Refining a nanobody against a Penicillium Ndc10 domain-containing protein

The target is an Ndc10 domain-containing protein from Penicillium, or possibly one domain of it: MQQASSIALGTTRADLAGFAMEQYLQWNQMKRTHNFFPHGTSFIPTWLLRYNIIERMGVARPPFSALIVLLNQYQDIPLVNQFIFPELMAMKNRALDLDRHALYSYCEQLISWEEEI

The starting nanobody, numbered sequentially like the target, is: QVQLVESGGGLVQAGGSLRLSCAASGFTYRLTFMHWYRQAPGKEREWVAAIIYSSSATHYADSVKGRFTISRDNAKNTVYLQMNSLKPEDTAVYYCNVWGWSGSSSTKDYWGQGTQVTVSA

Co-folded model of the target and the binder:
């Protein structure tokens, strides 16, 4: 019973597209947990790894949109509500032009904050 | 400059195991994503597994979950793909890919030359 296995190993473009959409949906439904304290393997690293995977598959949200998805789950954190959100608001329309570089930089800031707790 | 050296490929009978290695150099360890891809003749390259080098976060394609394990050795700057219960359908050239955030405001996409895995019935 290996027929589905053989097909699922990327024998067609349609198989890849279905897999990509599944990965997008799983990423988009990720919820923050209360394990952001003392572990470097918390929500943000996993969220970012999955974003990287779907970005390479061509199905990710643009970086600014993805950043807002993440920050909405961290809006209770002073780094986010007192520094990151005000910084983004001050950028006005320039925030729409944020690239993956900016997304990774903000994620790195949040990861560093979690590691210091 | 970034250097990627894959090793560990070979010929193995179905049900067997292989461990692939990808030694990487020239990267910072802040945010480095390491992937394994594979490509069978006449097929498109497909994603297999990924790890953030600086953490334990991992993710796998459904076709390899439970059989393949990605891991890292930070002291050796090396990522591994342990492949168990191999099937003829796993036959492919396996590529190590590194996508990294260096902290210098650029991201880079690097590919190794590939290592052949052949699984015989």
């Amino acid at each position: 019973m290996q027929q589905a296995s053989s097909i699922a190993l990327g024998t067609t473009r349609a198989d890849l597209a279905g897999f990509a959409m599944e990965q997008y949906l799983q990423w988009n439904q990720m919820k923050r947990t209360h394990n952001f304290f003392p572990h470097g393997t918390s929500f943000i690293p996993t969220w970012l790894l999955r974003y990287n995977i779907i970005e390479r598959m061509g199905v990710a949200r643009p970086p600014f949109s993805a950043l807002i998805v993440l920050l909405n789950q961290y809006q209770d954190i002073p780094l986010v509500n007192q520094f990151i959100f005000p910084e983004l608001m001050a950028m006005k329309n320039r925030a729409l032009d944020l690239d993956r570089h900016a997304l990774y930089s903000y994620c790195e800031q949040l990861i560093s904050w979690e590691e210091e707790i | 400059q970034v250097q990627l050296v894959e090793s560990g490929g070979g010929l193995v009978q179905a049900g067997g195991s292989l461990r692939l290695s990808c030694a990487a150099s020239g990267f910072t360890y802040r945010l480095t994503f390491m992937h394994w891809y594979r490509q069978a003749p006449g097929k498109e390259r497909e994603w297999v597994a990924a790890i953030i080098y600086s953490s334990s976060a991992t993710h796998y394609a459904d076709s390899v979950k439970g059989r393949f394990t990605i891991s890292r050795d930070n002291a050796k700057n090396t990522v591994y793909l342990q492949m168990n219960s191999l099937k003829p359908e796993d036959t492919a050239v396996y590529y190590c890919n590194v996508w990294g955030w260096s902290g210098s405001s650029s991201t880079k996409d690097y590919w190794g030359q590939g290592t052949q895995v052949t699984v015989s019935a």

Every structure and binding effect described here is predicted by computation rather than measured.

The first design combines F33H, T58A, N97L and T107D, and is far less likely to bind, by the model. In the starting nanobody, F33 of CDR1 rests against target L48, N52 and Y104, while N97 of CDR3 hydrogen-bonds to target R56. Histidine is less hydrophobic than phenylalanine, and a leucine side chain cannot hydrogen-bond, so either could be costly. The variant has no reliable placement, however, and the mutations cannot be separated. The starting sequence remains the current lead.

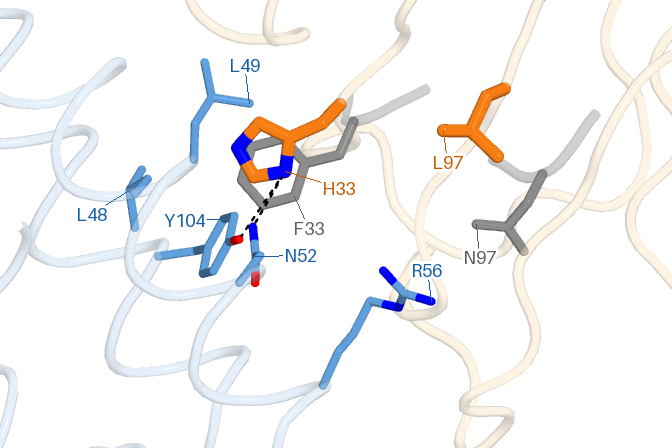
F33H and N97L near target L48, N52, R56 and Y104, with old side chains gray, new ones orange and target residues blue. Each close-up shows one of several predicted models, with close polar atoms joined by dashes; the description keeps to bonds found in a majority of the models.

With G103S and T107S, both in CDR3, the modelled interaction gets much stronger. G103 has no lasting target contact, whereas S103 hydrogen-bonds through its backbone to target H101. T107 grazes target R100 and Y104, and S107 grazes only R100. Binder S55 also gains contact with target P45. Serine is less flexible than glycine and may steady the loop, though neither mutation is tested alone. This design becomes the current lead.

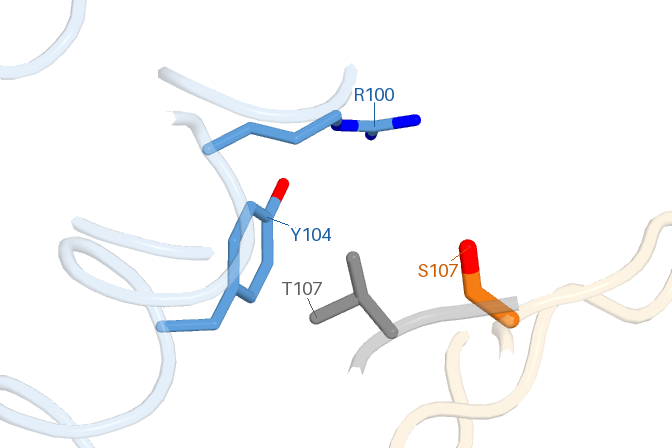
T107S beside target R100 and Y104.

W99D, also in CDR3, is predicted to boost binding. The tryptophan lies against target R100 and Y104; the aspartate instead hydrogen-bonds to target N52 and forms salt bridges with R56 and R100. A small carboxylate apparently suits this positively charged patch better than a large ring does. Elsewhere, binder R30 switches its salt bridge from target E108 to E115, and binder E44 loses its bridge to target R13. W99D is carried forward.

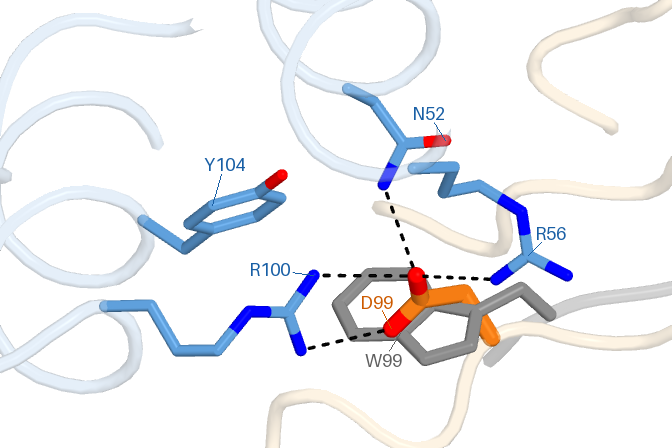
W99D among target N52, R56, R100 and Y104.

The set T28I, I52L, S56G and S106G is computed to be favorable. In CDR2, L52 keeps the isoleucine's contact with target P45 but lets go of L49, and G56 gives up a hydrogen bond to the backbone of target G40. In CDR3, G106 brushes target H101, while position 28 of CDR1 makes no lasting contact either way. These changes do not explain the gain, although a new backbone hydrogen bond between framework E44 and target T11 may contribute. All four mutations enter the current lead.

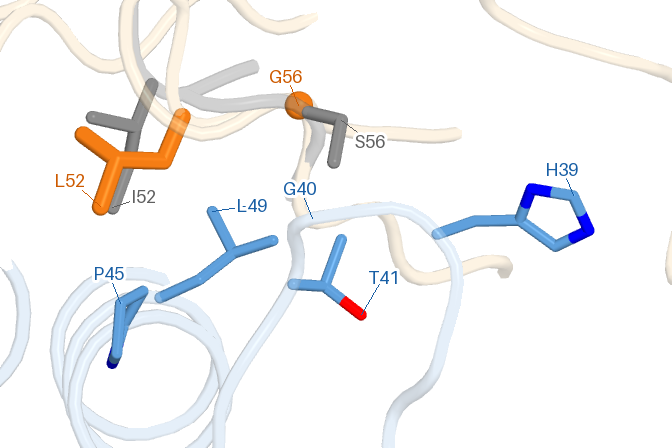
I52L and S56G near target G40, T41, P45 and L49.

Combining F33I, L52Y, G56Y and D109Y makes the modelled interaction much weaker, and no convincing complex emerges. The design removes the ring that sits against target L48, L49, N52 and Y104, along with the salt bridge from binder D109 to target R56. It also puts bulky tyrosines beside target P45 and T41. Lost packing and crowding are both plausible causes, and the current lead stands.

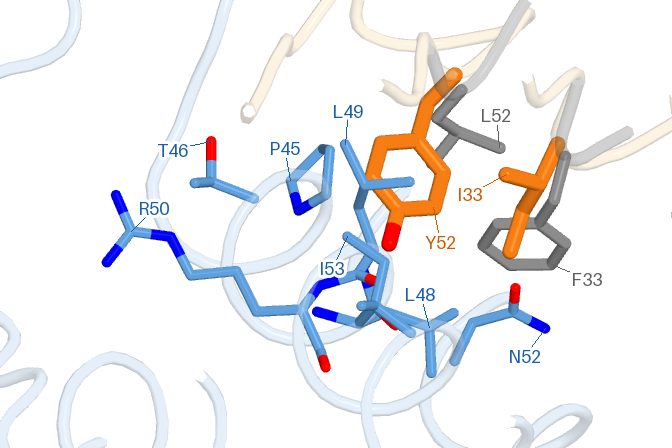
F33I and L52Y laid onto the lead's pose, near target P45, L48, L49 and N52.

R30S, F33Y, T58E and S102E together are predicted to be severely damaging. In the lead, R30 bonds to target S112 and E115, while T58 and S102 only skim the target. Tyrosine keeps the ring at position 33 but adds a hydroxyl to a partly hydrophobic site, where it may lack room or a partner. The model cannot place this variant with confidence, so that remains conjecture, and the design is dropped.

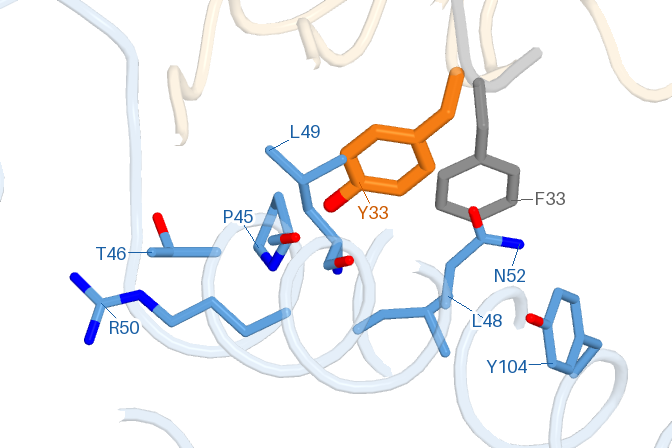
F33Y laid onto the lead's pose, near target L48, L49, N52 and Y104.

The pair D99K and S107D is computed to be highly unfavorable, leaving no dependable binding geometry. Lysine puts a positive charge where aspartate paired with target R56 and R100, so repulsion is a likely cause. The second mutation replaces a serine that, in the current lead, hydrogen-bonds to R100. An aspartate there might seem a good match for arginine, but it does not rescue this design. Neither mutation is kept.

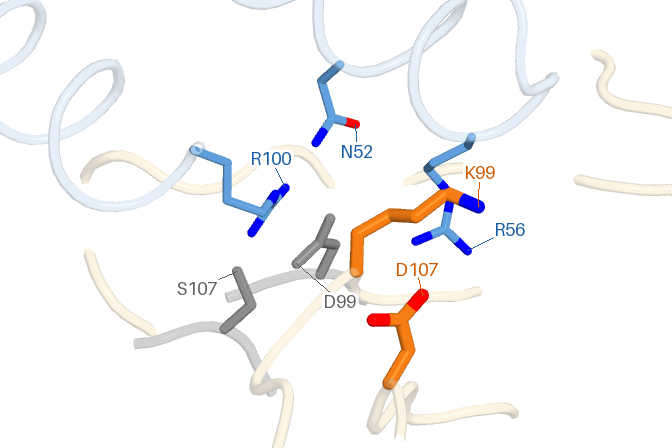
D99K and S107D laid onto the lead's pose, beside target N52, R56 and R100.

A50V, in CDR2, is predicted to diminish binding. Valine touches the same target residues as alanine, L49 and I53, yet framework K43, E44 and E46 lose contacts with target T11 and T12. Binder W47 does gain contact with target F19. The alanine probably fills the available space already, so extra bulk shifts the nanobody even though the chemistry matches. A50 stays.

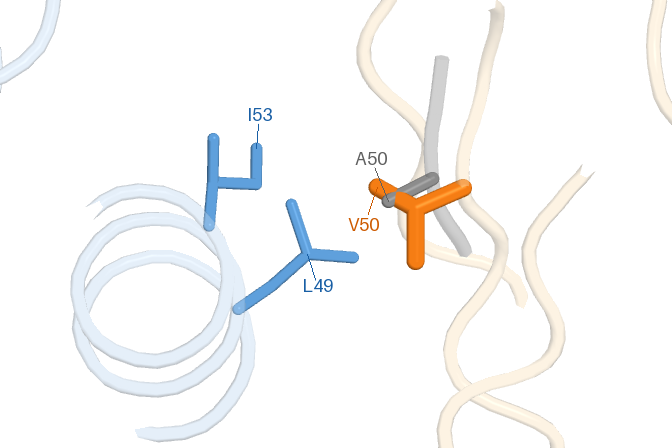
A50V against target L49 and I53.

A design carrying L31R and D99I is much less likely to bind, by the model, which finds no trustworthy arrangement for it. L31 of CDR1 normally nestles against target L48, Y104 and E108, a largely nonpolar contact that may not suit arginine. Isoleucine at 99 can form neither the salt bridges nor the hydrogen bond of aspartate. Either mutation could be responsible, and both are discarded.

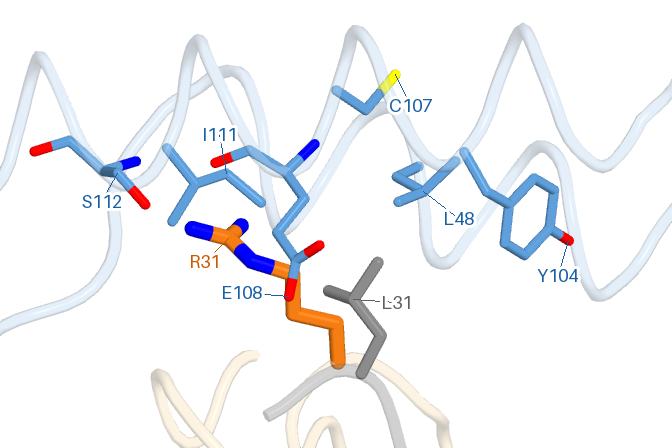
L31R laid onto the lead's pose, near target L48, Y104 and E108.

D109S, in CDR3, is predicted to be tolerated, with little change overall. The salt bridge to target R56 dwindles to a glancing contact, while binder R30 gains a bridge to target E108. R56 has other partners in the lead, including binder Y37, N97 and D99, which may explain why this charge is dispensable. With nothing gained, the current lead keeps D109.

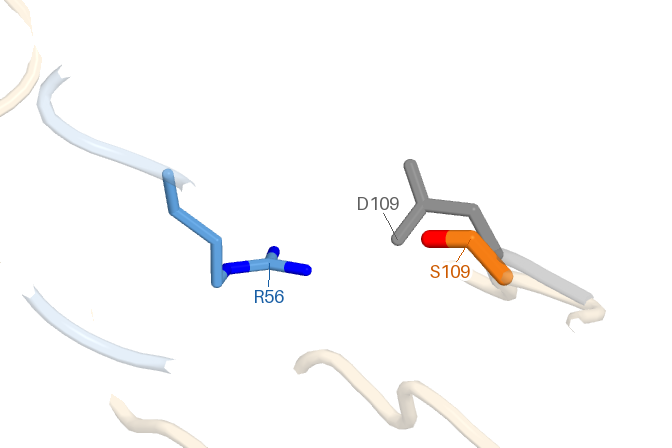
D109S beside target R56.

I28T and S102T leave the modelled interaction about as strong as before. Position 28 has no steady contact as either residue, and threonine at 102 skims target H101 just as serine does. Both positions appear peripheral, and the reversion suggests that T28I contributed little to the earlier gain. The lead is unchanged.

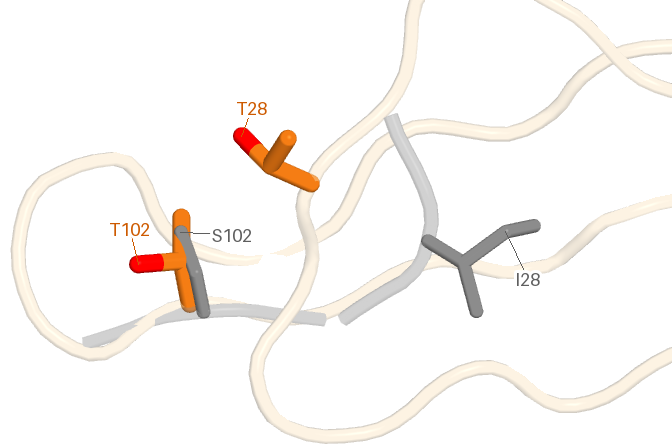
S102T and I28T, with no target residue close enough to be drawn.

Pairing A57M with D99I is predicted to diminish binding sharply, and the nanobody cannot be reliably positioned. A57 of CDR2 sits against target P45 and T46, where methionine may be too long. Isoleucine again removes the carboxylate that engages target R56 and R100. The recurrence points toward position 99 without isolating it, and the design is set aside.

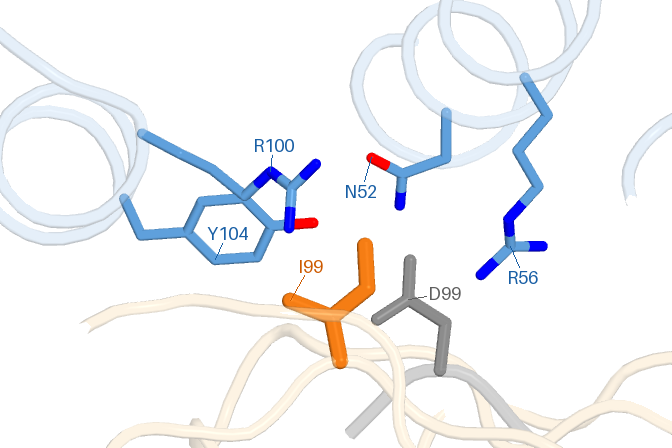
D99I among target N52, R56, R100 and Y104.

L52V and T58V, both in CDR2, are computed to be strongly unfavorable. V52 touches target P45 and adds L49, while V58 skims L49 as threonine did. Elsewhere, contacts disappear between binder R30 and target S112, binder H35 and target R56, and binder S55 and target P45. The local changes do not account for so large a drop, though an altered loop shape might. The lead retains L52 and T58.

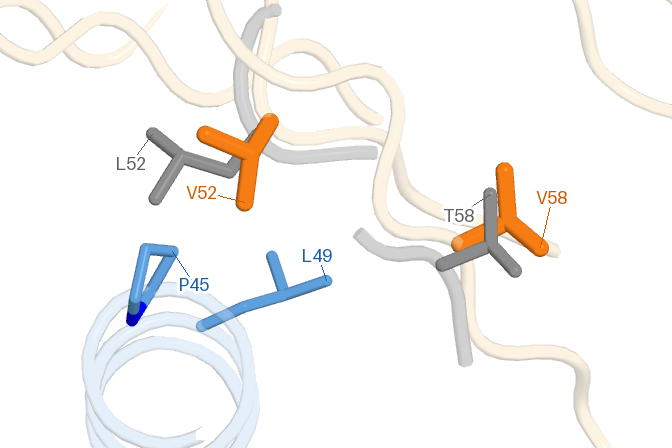
L52V and T58V near target P45 and L49.

With R30Y, N97A, W101L and S107D, the modelled interaction gets far weaker and no credible complex forms. Binder W101 in CDR3 hydrogen-bonds to target H101 and spreads across Y104, S105 and E108; leucine offers less surface and no side-chain donor. The other mutations replace residues bonded to target S112, E115, R56 and R100. So many losses prevent assigning a cause, and none of the mutations is adopted.

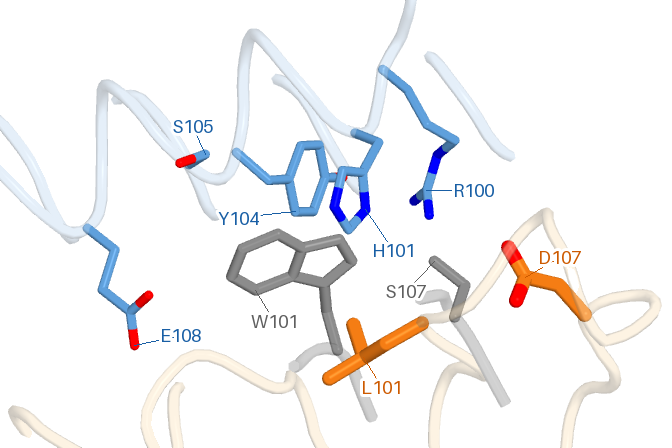
W101L and S107D laid onto the lead's pose, near target R100, H101, Y104 and E108.

R30Y with S107A is predicted to be damaging. Y30 only brushes target E108, I111 and E115, losing the arginine's salt bridge and hydrogen bond. A107 still touches target R100 but lacks the hydroxyl to bond with it, and binder W101 and S103 lose their hydrogen bonds to target H101. The serine may help hold CDR3 in place, though the tyrosine could also contribute to the decline. The current lead stays.

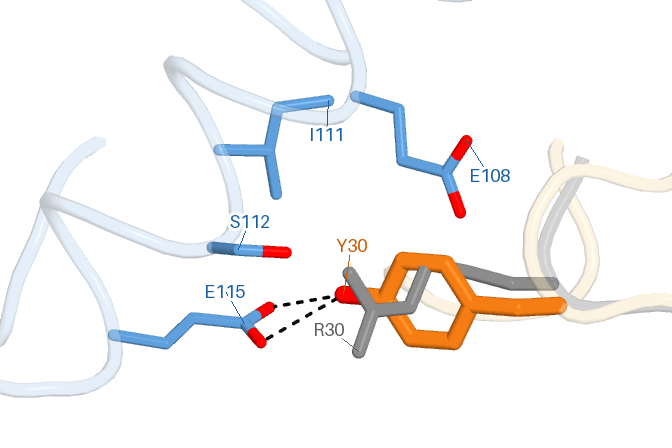
R30Y near target E108, I111, S112 and E115.

A57G makes the nanobody less likely to bind, by the model. Without its methyl group, this position leaves target P45 and T46 and merely grazes L49. The distant backbone bond between binder E44 and target T11 also disappears. Alanine probably acts as a small spacer that helps seat CDR2, whereas glycine leaves a gap and adds flexibility. A57 is retained.

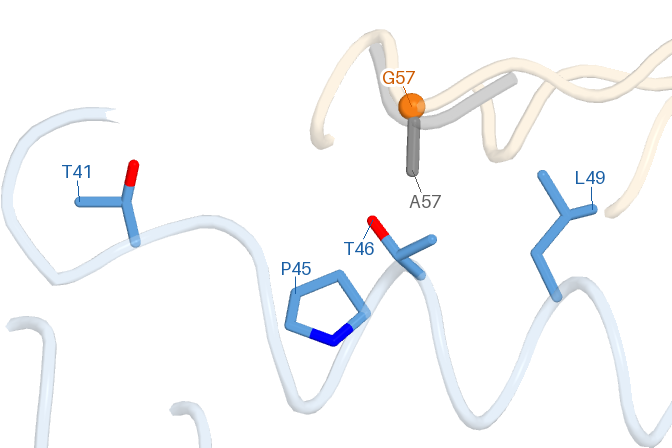
A57G near target T41, P45, T46 and L49.

The charge reversal R30E is computed to be roughly neutral. The bonds to target S112 and E115 vanish, and glutamate makes only fleeting contact with E108, while binder L52 and A57 gain contacts with target L49 and T41. Position 30 probably lies at an exposed edge, where a flexible side chain can turn toward water and a salt bridge is worth little. The lead keeps R30.

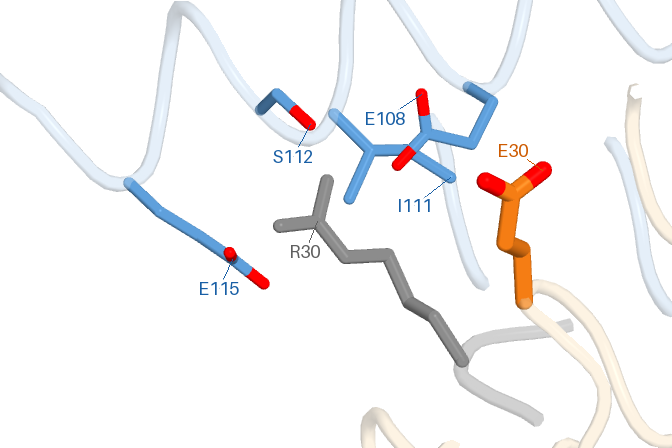
R30E near target E108, I111, S112 and E115.

H35D, H59W, D99Q and S103L are predicted to be very damaging, and the nanobody binds in a different orientation in the model. In the lead, H59 of CDR2 hydrogen-bonds to target Q23, Q26 and R50; W59 instead lies against L9, L16, F19 and M57. D35 trades a hydrogen bond to target N52 for a salt bridge with R56. Q99 still bonds to N52 but loses its salt bridges, and L103 moves from target H101 to P45 and I111. These contacts belong to a rearranged interface and say little about any one mutation. The design is not kept.

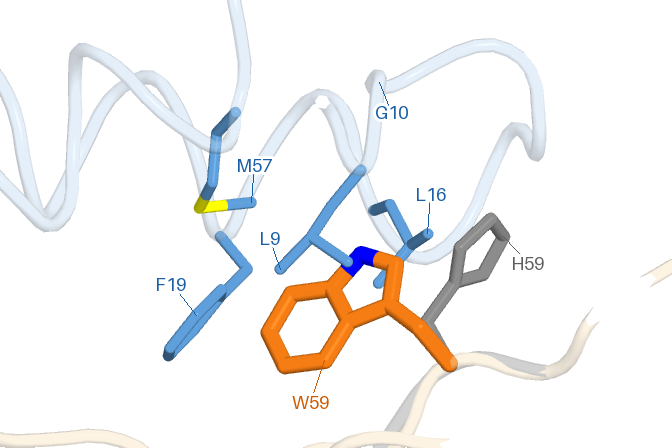
H59W near target L9, L16, F19 and M57, with the lead laid onto the new pose.

The best design overall is therefore the current lead, carrying T28I, I52L, S56G, W99D, G103S, S106G and T107S. It is far more likely to bind than the starting nanobody, by the model, and its interface is predicted with confidence.

Its sequence is: QVQLVESGGGLVQAGGSLRLSCAASGFIYRLTFMHWYRQAPGKEREWVAAILYSSGATHYADSVKGRFTISRDNAKNTVYLQMNSLKPEDTAVYYCNVDGWSSSSGSKDYWGQGTQVTVSA

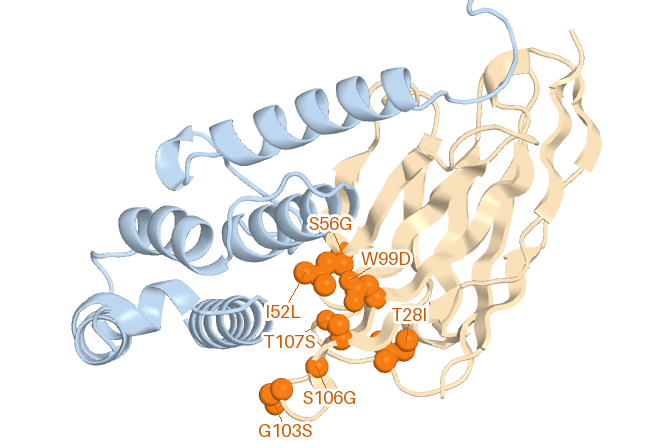
The final complex, with the target pale blue, the nanobody pale orange and side chains that differ from the start as orange spheres.

For this target, the predictions favor an acidic residue at binder position 99, between target R56 and R100, the only gain traced to a single mutation. Polar H35, Y37 and N97 on the binder complete the network around target N52 and R56. In CDR3, the favored design has W101 and S103 against target H101, and a small hydroxyl at 107 for target R100.

The hydrophobic surface around target P45, L48, L49, I53 and Y104 appears to need a close fit, supplied by binder L31, F33, A50, L52 and A57. Alanine is preferred to valine at 50 and to glycine at 57. Binder H59 provides hydrogen bonds to target Q23, Q26 and R50, and framework residues 43, 44 and 46 meet the target loop around T11. Binder positions 28, 30, 102 and 109 tolerate at least some substitutions.

The predictions argue against positive or hydrophobic side chains at 99, replacing F33, aspartate at 107, and valines at 52 and 58 together. Those warnings come from combined mutations, so they are less certain than the preferences for alanine at 50 and 57.